The surface of the bacterial protein-tyrosine-phosphatase covered by this antibody Fv is made of loops and neighbouring stretches of helix. The heavy chain lies over a loop of mostly small, uncharged residues and an adjacent polar patch, while the light chain faces a more charged region with several lysines and arginines.

Target sequence: MNAKSMRILFLCTRNSCRSIMAEAITNHYSNGRYLSFSAGSVPTGKVHPKALKTLANHDIKPNAPRSKSWNEFKSESIDLVITVCDQVARESCPIFLGHPKILHWSIPDPAKVKGSEMQINNGFEEVFSQLKQRIEKELLS

Starting Fv: VH: QITLKESGPTLVKPTQTLTLTCTVSGFSLADYQVHWIRQPPGKALEWLGVIYTSGVTSYNAAFMSRLTITKDNSKNQVVLTMNNMDPVDTATYYCARAADYSVYFAYWGQGTLVTVSS VL: DIQMTQSPSSLSASVGDRVTITCKASQDIDDYLAWYQQKPGKAPKLLIYDADDRATGVPDRFSGSGYGTDFTFTISSLQPEDIATYFCQQQLIGQGTFGQGTKLEIK

Co-folded model of the target and the binder:
């Protein structure tokens, strides 16, 4: 039972890469201090396979990851919202229960990386590293 | 082969409720979200709304007071209901699906013209 | 709200001509822009996504470019079957916004 866990919602427009990884990283390392979720304003409906592979490379297994609309969270009590892409930070968030504090982390879109498969994989690893560093510094310290 | 097909009335009177059905094939509504988009004659496309795999919806704010999207996964059907139709709502109505891992509309139905007049 | 302004509103060209259509966003949309072709009486067909990526099966005479606010769609050598209206669409924010279109005719 995670009574008193702080509930974090990570937002990105698509909810396919960055917010999926942020949710999984936070849940994996927080030792129950946080219960994190993710959503998007314009979700693709599919989690990017390389986001899942990148998490697996770091021994992180997300729990039933989905690309989903922030409308699923309108009835949820949320303590903290973190936007992880610049696009979603420009949008008017819906009102969430709990009137959460809103933070913004500017994280580049790994799905935009072009080139060889290795170059694309390195882009996902770089984003993973940036997210993990932010989470460690700002949530877990 | 991925297809979408709109069906429903082609003529509606002002104040009446429009109901359109999108029948899909080649993919499951349990796995893919479906959008409704319309195009008034000679004008730009307008996004109306989406129904996600979970059944949660999102609507264009300009239409949300009049608009309901529902689905039946077992029938491969997505249903648009739009209340209180007005002559300005005369348009071709499309259902559409994005490409995998994308938000750009790669698959469209043929569209159905709905005329709103007395 | 992001507004998309296309120009020209209509265009007449000969087979074999290079055709250029522009789209201007009211705000910086990075490269989150698509181009669609719509033939009379038909649904739109996605040609270009992410400003410069060609969709599957689209001939290489169709191309796109741009970043930020100014975007260009090009047909390198116009064919008779290219008679259509062409639309841009931004997908940076919200449900997306479509341009009003450019009607292309053959002389």
């Amino acid at each position: 039972m995670n009574a008193k866990s702080m509930r974090i919602l990570f937002l990105c427009t698509r909810n396919s890469c960055r917010s999926i990884m942020a949710e999984a990283i936070t849940n994996h390392y927080s030792n129950g201090r946080y219960l994190s979720f993710s959503a998007g304003s314009v979700p693709t409906g599919k989690v990017h396979p390389k986001a899942l592979k990148t998490l697996a490379n770091h021994d992180i297994k997300p729990n039933a990851p989905r690309s989903k609309s922030w409308n699923e969270f309108k009835s949820e009590s949320i303590d903290l919202v973190i936007t992880v892409c610049d696009q979603v930070a420009r949008e008017s968030c819906p009102i969430f229960l709990g009137h959460p504090k809103i933070l913004h982390w500017s994280i580049p879109d790994p799905a935009k990386v072009k080139g060889s498969e290795m170059q694309i994989n390195n882009g996902f690893e770089e984003v993973f590293s940036q997210l993990k560093q932010r989470i460690e510094k700002e949530l877990l310290s | 082969q991925i297809t979408l097909k709109e069906s429903g009335p082609t003529l509606v009177k002002p104040t009446q409720t429009l109901t359109l059905t999108c029948t899909v094939s080649g993919f499951s509504l349990a796995d893919y979200q479906v959008h409704w988009i319309r195009q008034p004659p000679g004008k730009a496309l307008e996004w109306l709304g989406v129904i996600y795999t979970s059944g949660v919806t999102s609507y264009n704010a300009a239409f949300m007071s009049r608009l309901t999207i529902t689905k039946d996964n077992s029938k491969n059907q997505v249903v648009l209901t739009m209340n209180n139709m007005d002559p300005v709502d005369t348009a071709t109505y499309y259902c559409a699906r994005a490409a995998d891992y994308s938000v750009y509309f790669a698959y469209w139905g043929q569209g159905t013209l709905v005329t709103v007049s007395s | 709200d992001i507004q998309m302004t296309q120009s020209p509103s209509s265009l007449s060209a000969s087979v074999g001509d290079r055709v250029t259509i522009t789209c201007k966003a009211s705000q910086d949309i990075d490269d989150y822009l698509a181009w669609y072709q719509q033939k009379p009486g038909k649904a739109p067909k996605l040609l270009i996504y992410d400003a410069d990526d060609r969709a599957t099966g689209v001939p290489d005479r169709f191309s796109g470019s741009g970043y930020g606010t100014d975007f260009t769609f090009t047909i390198s050598s116009l064919q008779p079957e290219d008679i259509a209206t062409y639309f841009c669409q931004q997908q940076l924010i919200g449900q997306g916004t479509f341009g009003q279109g450019t009607k292309l005719e053959i002389k």

Every structure and change in affinity described here is a computed prediction, with no binding measurement behind it. Numbering runs sequentially along each chain, not by an antibody scheme, and antibody residues are marked heavy or light.

At the start, heavy Tyr32, Gln33, Tyr101 and Val103 gather around the target loop that runs from Val42 to Val47, and CDR-H2 reaches across to target Ser69, Asn71 and Glu72. Light Asp31, Asp50 and Asp53 form salt bridges with target Lys112 or Lys114, and CDR-L3 meets target Arg14, Gln87 and Glu91. Each round makes one substitution in the parent sequence, meaning the best design so far, and is judged against it.

Round 1 makes heavy Q33F in CDR-H1, and predicted affinity increases. The glutamine forms a hydrogen bond to the backbone of target Pro43, whereas the phenylalanine lies against Pro43, Thr44 and Gly45. The backbone of heavy Asp31 also gains a hydrogen bond to target Lys46. Proline and glycine offer surfaces that an aromatic ring can approach closely, so the broader contact probably outweighs the lost polar one. Heavy Phe33 joins the parent sequence.

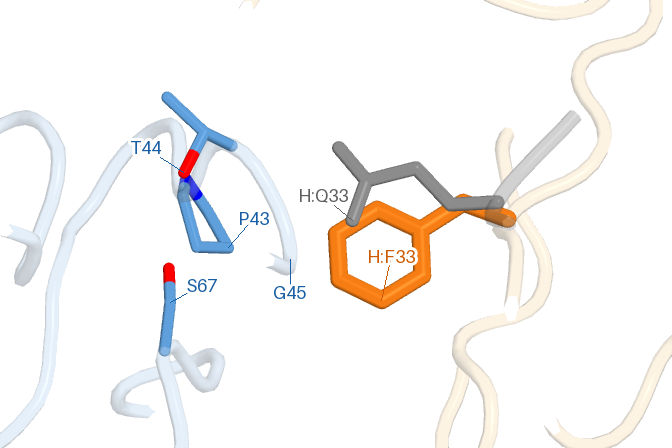
Heavy Q33F with target Pro43, Thr44, Gly45 and Ser67, showing the old side chain in gray, the new one in orange and the target residues in blue. Each close-up shows one of several predicted models, with close polar atoms joined by dashes; the discussion ignores those that don't recur across predictions.

With heavy F33N in round 2, predicted affinity falls sharply. The ring that covers target Pro43, Thr44 and Gly45 gives way to a short polar amide, and the complex can no longer be modelled reliably. No new contacts can be described, but asparagine plausibly offers too little surface for this stretch of loop. The phenylalanine stays.

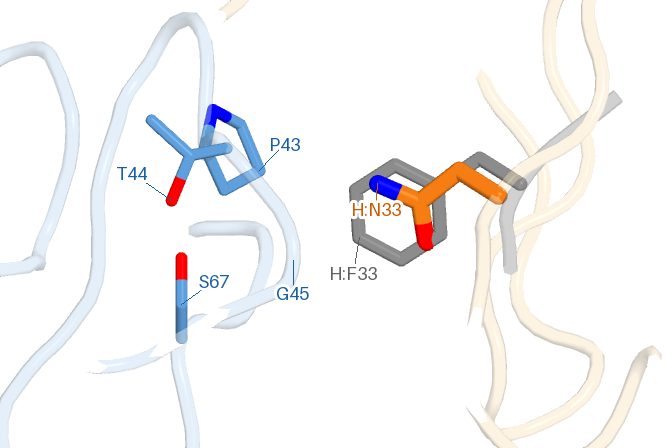
Heavy F33N beside target Pro43, Thr44, Gly45 and Ser67.

Round 3 tries heavy S102R in CDR-H3 and brings a large decrease in predicted affinity. The serine only grazes target Thr44, and with arginine there is no trustworthy placement of the Fv. A long, positively charged side chain may be hard to fit so near the target, although the contacts cannot show whether size or charge is responsible. The parent sequence keeps its serine.

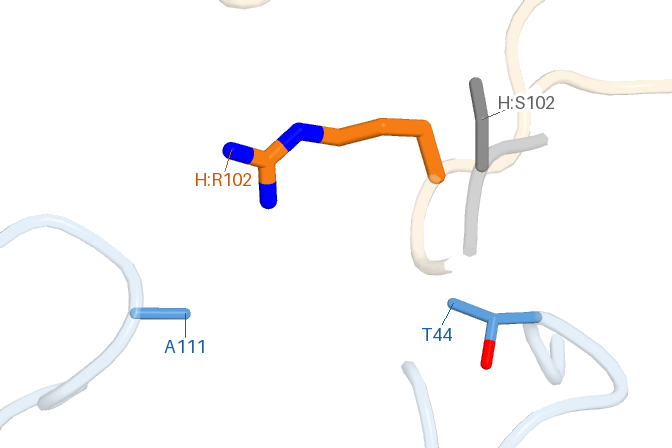
Heavy S102R with target Thr44 and Ala111.

In round 4, heavy V103L makes predicted affinity fall steeply. This CDR-H3 valine nestles among target Arg14, Val42 and Thr44, bridging separate loops, while the leucine variant yields no dependable binding geometry. Both side chains are hydrophobic, which points to shape as the likely problem: leucine is longer and branches farther from the backbone. Valine is retained.

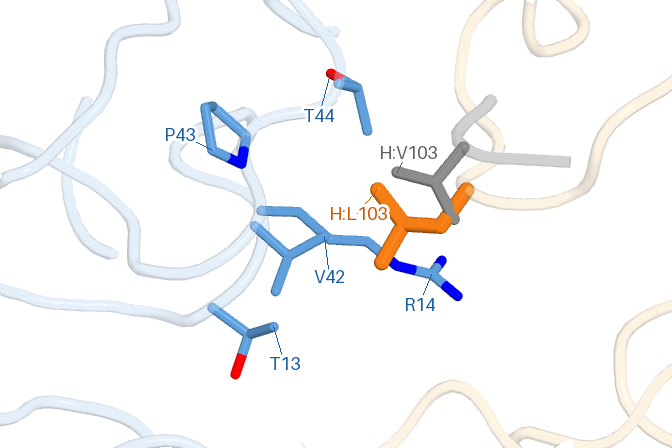
Heavy V103L among target Thr13, Arg14, Val42, Pro43 and Thr44.

Heavy S102G, in round 5, leaves predicted affinity about the same. Glycine, like serine, makes only marginal contact with target Thr44. Read alongside the arginine result, this suggests that the serine hydroxyl contributes little and that the position mainly needs to stay small. The substitution is not carried forward.

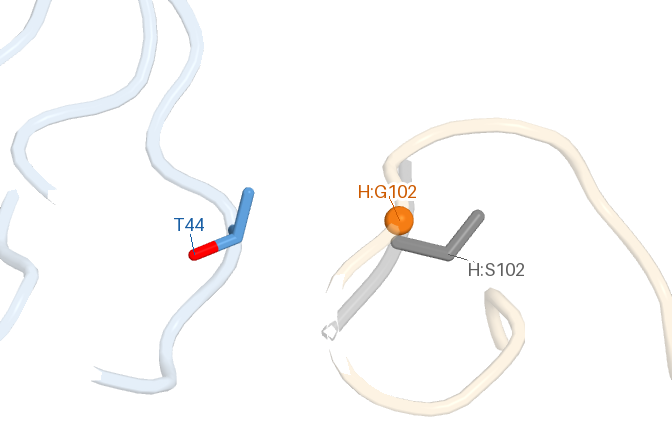
Heavy S102G next to target Thr44.

Round 6 introduces light L92A in CDR-L3, and predicted affinity rises. Alanine rests against target Gln87 as leucine does, and the gains appear elsewhere. Heavy Tyr104 forms a hydrogen bond to target Arg14, and light Asp28 settles against target Arg90 in a salt bridge. Removing bulk may let the surrounding loops sit more favorably on the target. Light Ala92 enters the parent sequence.

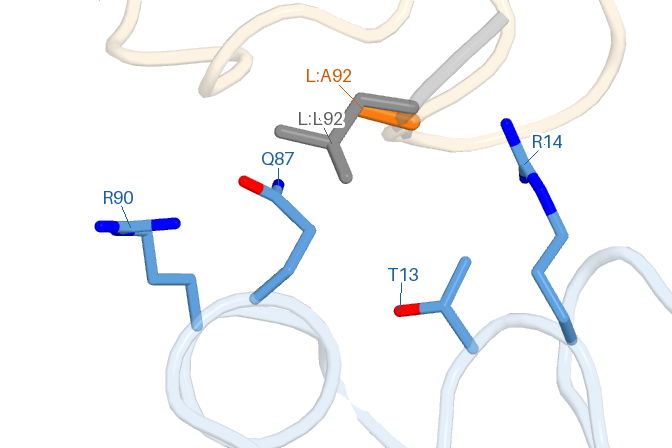
Light L92A with target Thr13, Arg14, Gln87 and Arg90.

Light G94A follows in round 7, with an increase in predicted affinity. The glycine skims target Val42 and Glu91, and the alanine is similarly loose against Ser41 and Val42, but the backbone of light Ala92 gains a hydrogen bond to target Gln87. Since direct contact remains scant, the benefit may come from the more restricted backbone of alanine steadying CDR-L3. The substitution is kept.

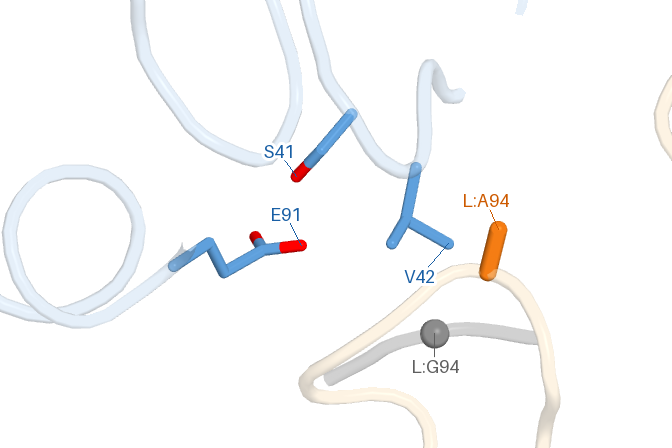
Light G94A near target Ser41, Val42 and Glu91.

Round 8 tests light D28Y in CDR-L1, and predicted affinity holds roughly steady. The aspartate has both close contact and a salt bridge with target Arg90, whereas the tyrosine merely brushes Gln87 and Arg90. That salt bridge therefore seems dispensable, perhaps because pairing charges barely repays the cost of removing their water. The parent sequence is unchanged.

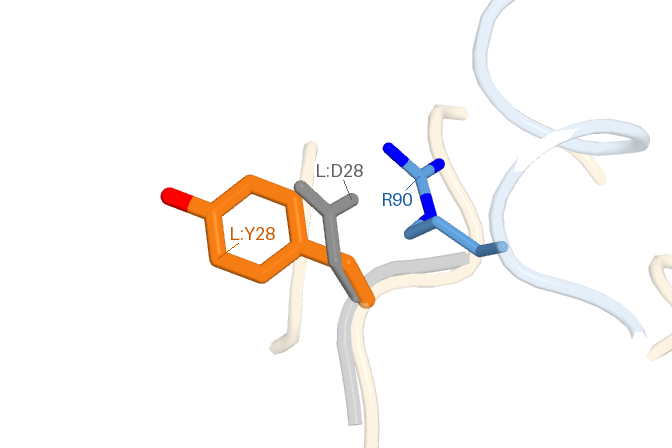
Light D28Y beside target Arg90.

With heavy Y52L in round 9, predicted affinity decreases. The CDR-H2 tyrosine spans target Pro43 and Ser69, but leucine reaches only Ser69. Farther along the loop, heavy Val56 loses contact with target Asn71 and Glu72, and the backbone of heavy Thr57 loses its hydrogen bond to Asn71. The tyrosine appears both to cover the proline and to hold CDR-H2 against the neighbouring helix, and it stays in place.

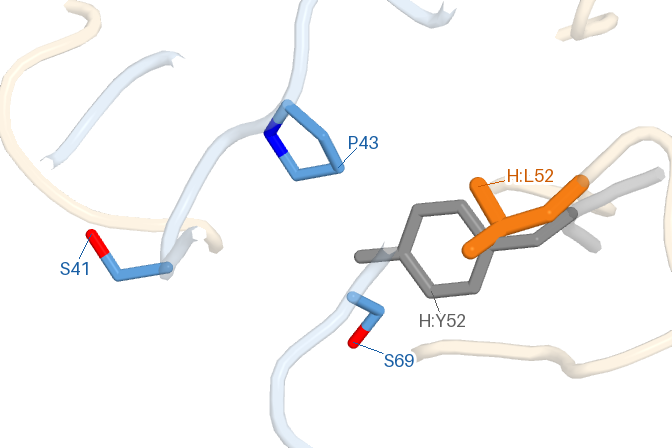
Heavy Y52L with target Ser41, Pro43 and Ser69.

Round 10 makes light D50Y in CDR-L2, and predicted affinity falls. The salt bridge from aspartate to target Lys112 becomes a simple contact between tyrosine and that lysine. Light Asp31 also gains close contact with Lys112, but this does not make up the difference. Charge pairing seems to matter more here than at light position 28, and the parent sequence retains light Asp50.

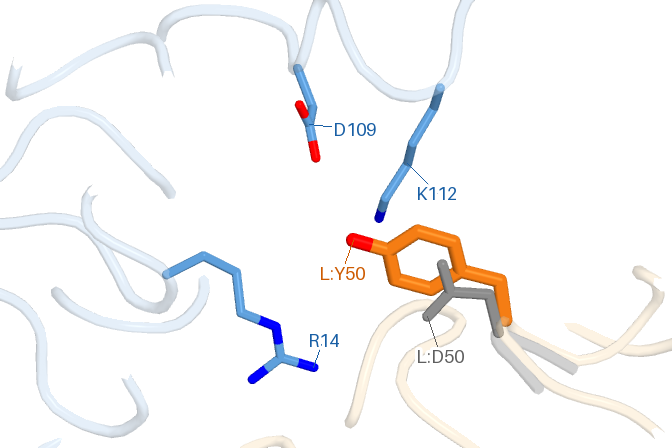
Light D50Y with target Arg14, Asp109 and Lys112.

In round 11, light I93A has little effect on predicted affinity. Both side chains touch target Glu91. The backbone of light Ala94 gains a hydrogen bond to Glu91, while light Ala92 loses its backbone bond to target Gln87 and heavy Tyr101 loses contact with target Val47. These shifts may roughly cancel, and the substitution is not adopted.

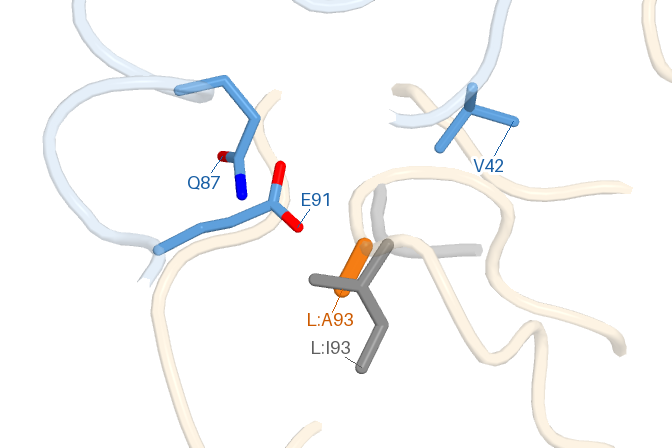
Light I93A near target Val42, Gln87 and Glu91.

Round 12 puts light I93T at the same site, and predicted affinity is essentially unchanged. Threonine lies against target Glu91 just as isoleucine does. With both a small side chain and a polar one tolerated, the hydrophobic bulk of isoleucine seems to add little beside this charged residue. The parent sequence stays as it is.

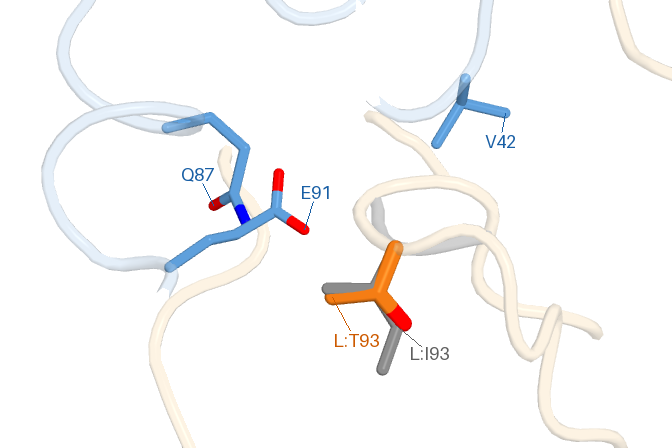
Light I93T near target Val42, Gln87 and Glu91.

For heavy S58T in round 13, predicted affinity stays about level. The CDR-H2 serine hardly reaches target Asn71, while threonine forms a hydrogen bond with it. The new bond may simply replace ones that both partners would otherwise make with water. Serine is kept.

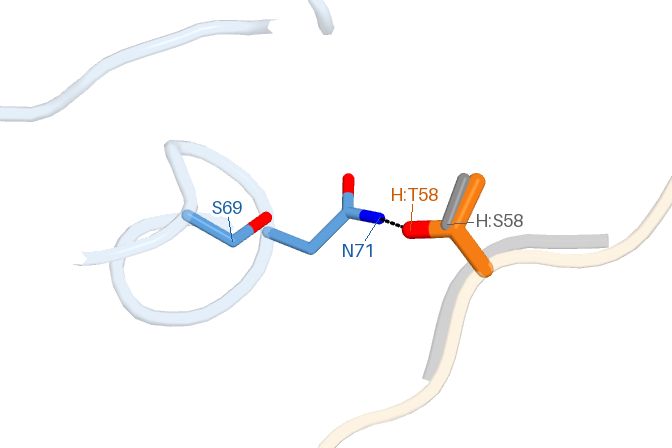
Heavy S58T with target Ser69 and Asn71.

Round 14 tries heavy D31T in CDR-H1, with no appreciable change in predicted affinity. Either residue bonds to target Lys46 through its own backbone, which probably explains why the side chain can lose its charge without penalty. The aspartate remains.

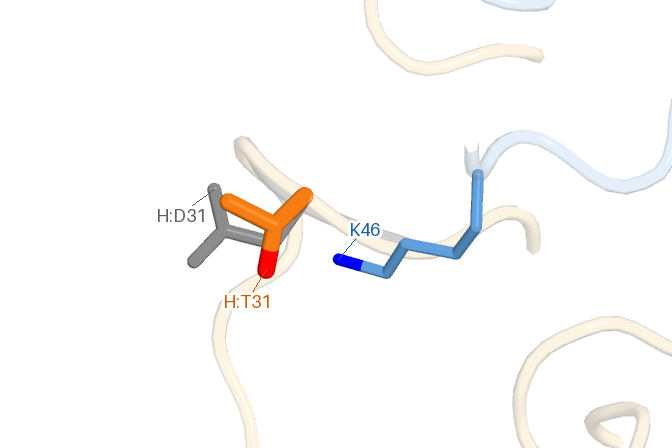
Heavy D31T beside target Lys46.

The best design overall is the parent sequence from round 7, heavy Q33F + light L92A + light G94A. Its predicted affinity is far higher than that of the starting Fv, and its interface is modelled with confidence. In that model, light Asp30 also forms a salt bridge with target Arg90. Light Tyr32, initially hydrogen-bonded to target Gln87 and Asp109, instead lies against Thr13, Arg14 and Gln87. Neither difference can be assigned to a single substitution.

Best Fv: VH: QITLKESGPTLVKPTQTLTLTCTVSGFSLADYFVHWIRQPPGKALEWLGVIYTSGVTSYNAAFMSRLTITKDNSKNQVVLTMNNMDPVDTATYYCARAADYSVYFAYWGQGTLVTVSS VL: DIQMTQSPSSLSASVGDRVTITCKASQDIDDYLAWYQQKPGKAPKLLIYDADDRATGVPDRFSGSGYGTDFTFTISSLQPEDIATYFCQQQAIAQGTFGQGTKLEIK

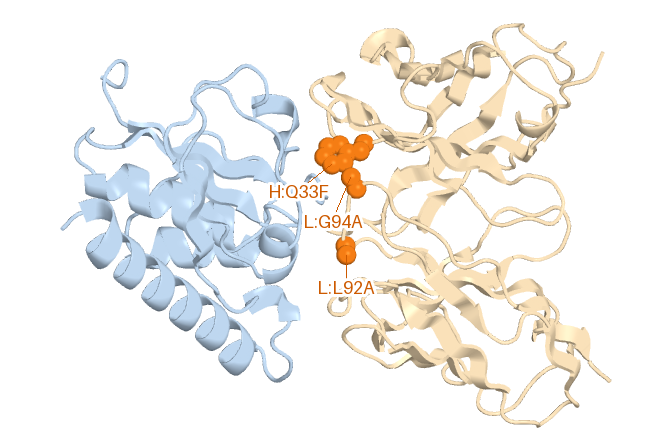
The whole final complex, with the target in pale blue, the Fv in pale orange and the side chains that differ from the start as orange spheres.

Against this target, the predictions favor aromatic cover for the loop around Pro43, supplied by phenylalanine at heavy 33 and tyrosine at heavy 52. They also favor a compact valine at heavy 103, between target Arg14, Val42 and Thr44, and a negative charge at light 50, opposite target Lys112. In CDR-L3, alanine is preferred to leucine at light 92 and to glycine at light 94, apparently for the way it lets neighbouring residues meet the target.

Heavy 102 accepts serine or glycine, and heavy 31, heavy 58, light 28 and light 93 tolerate the alternatives tried without a predicted gain. The choices most strongly disfavored are asparagine at heavy 33 and the larger side chains tried at heavy 102 and 103. Smaller but clear predicted losses come from replacing the ring at heavy 52 with leucine or trading the charge at light 50 for tyrosine.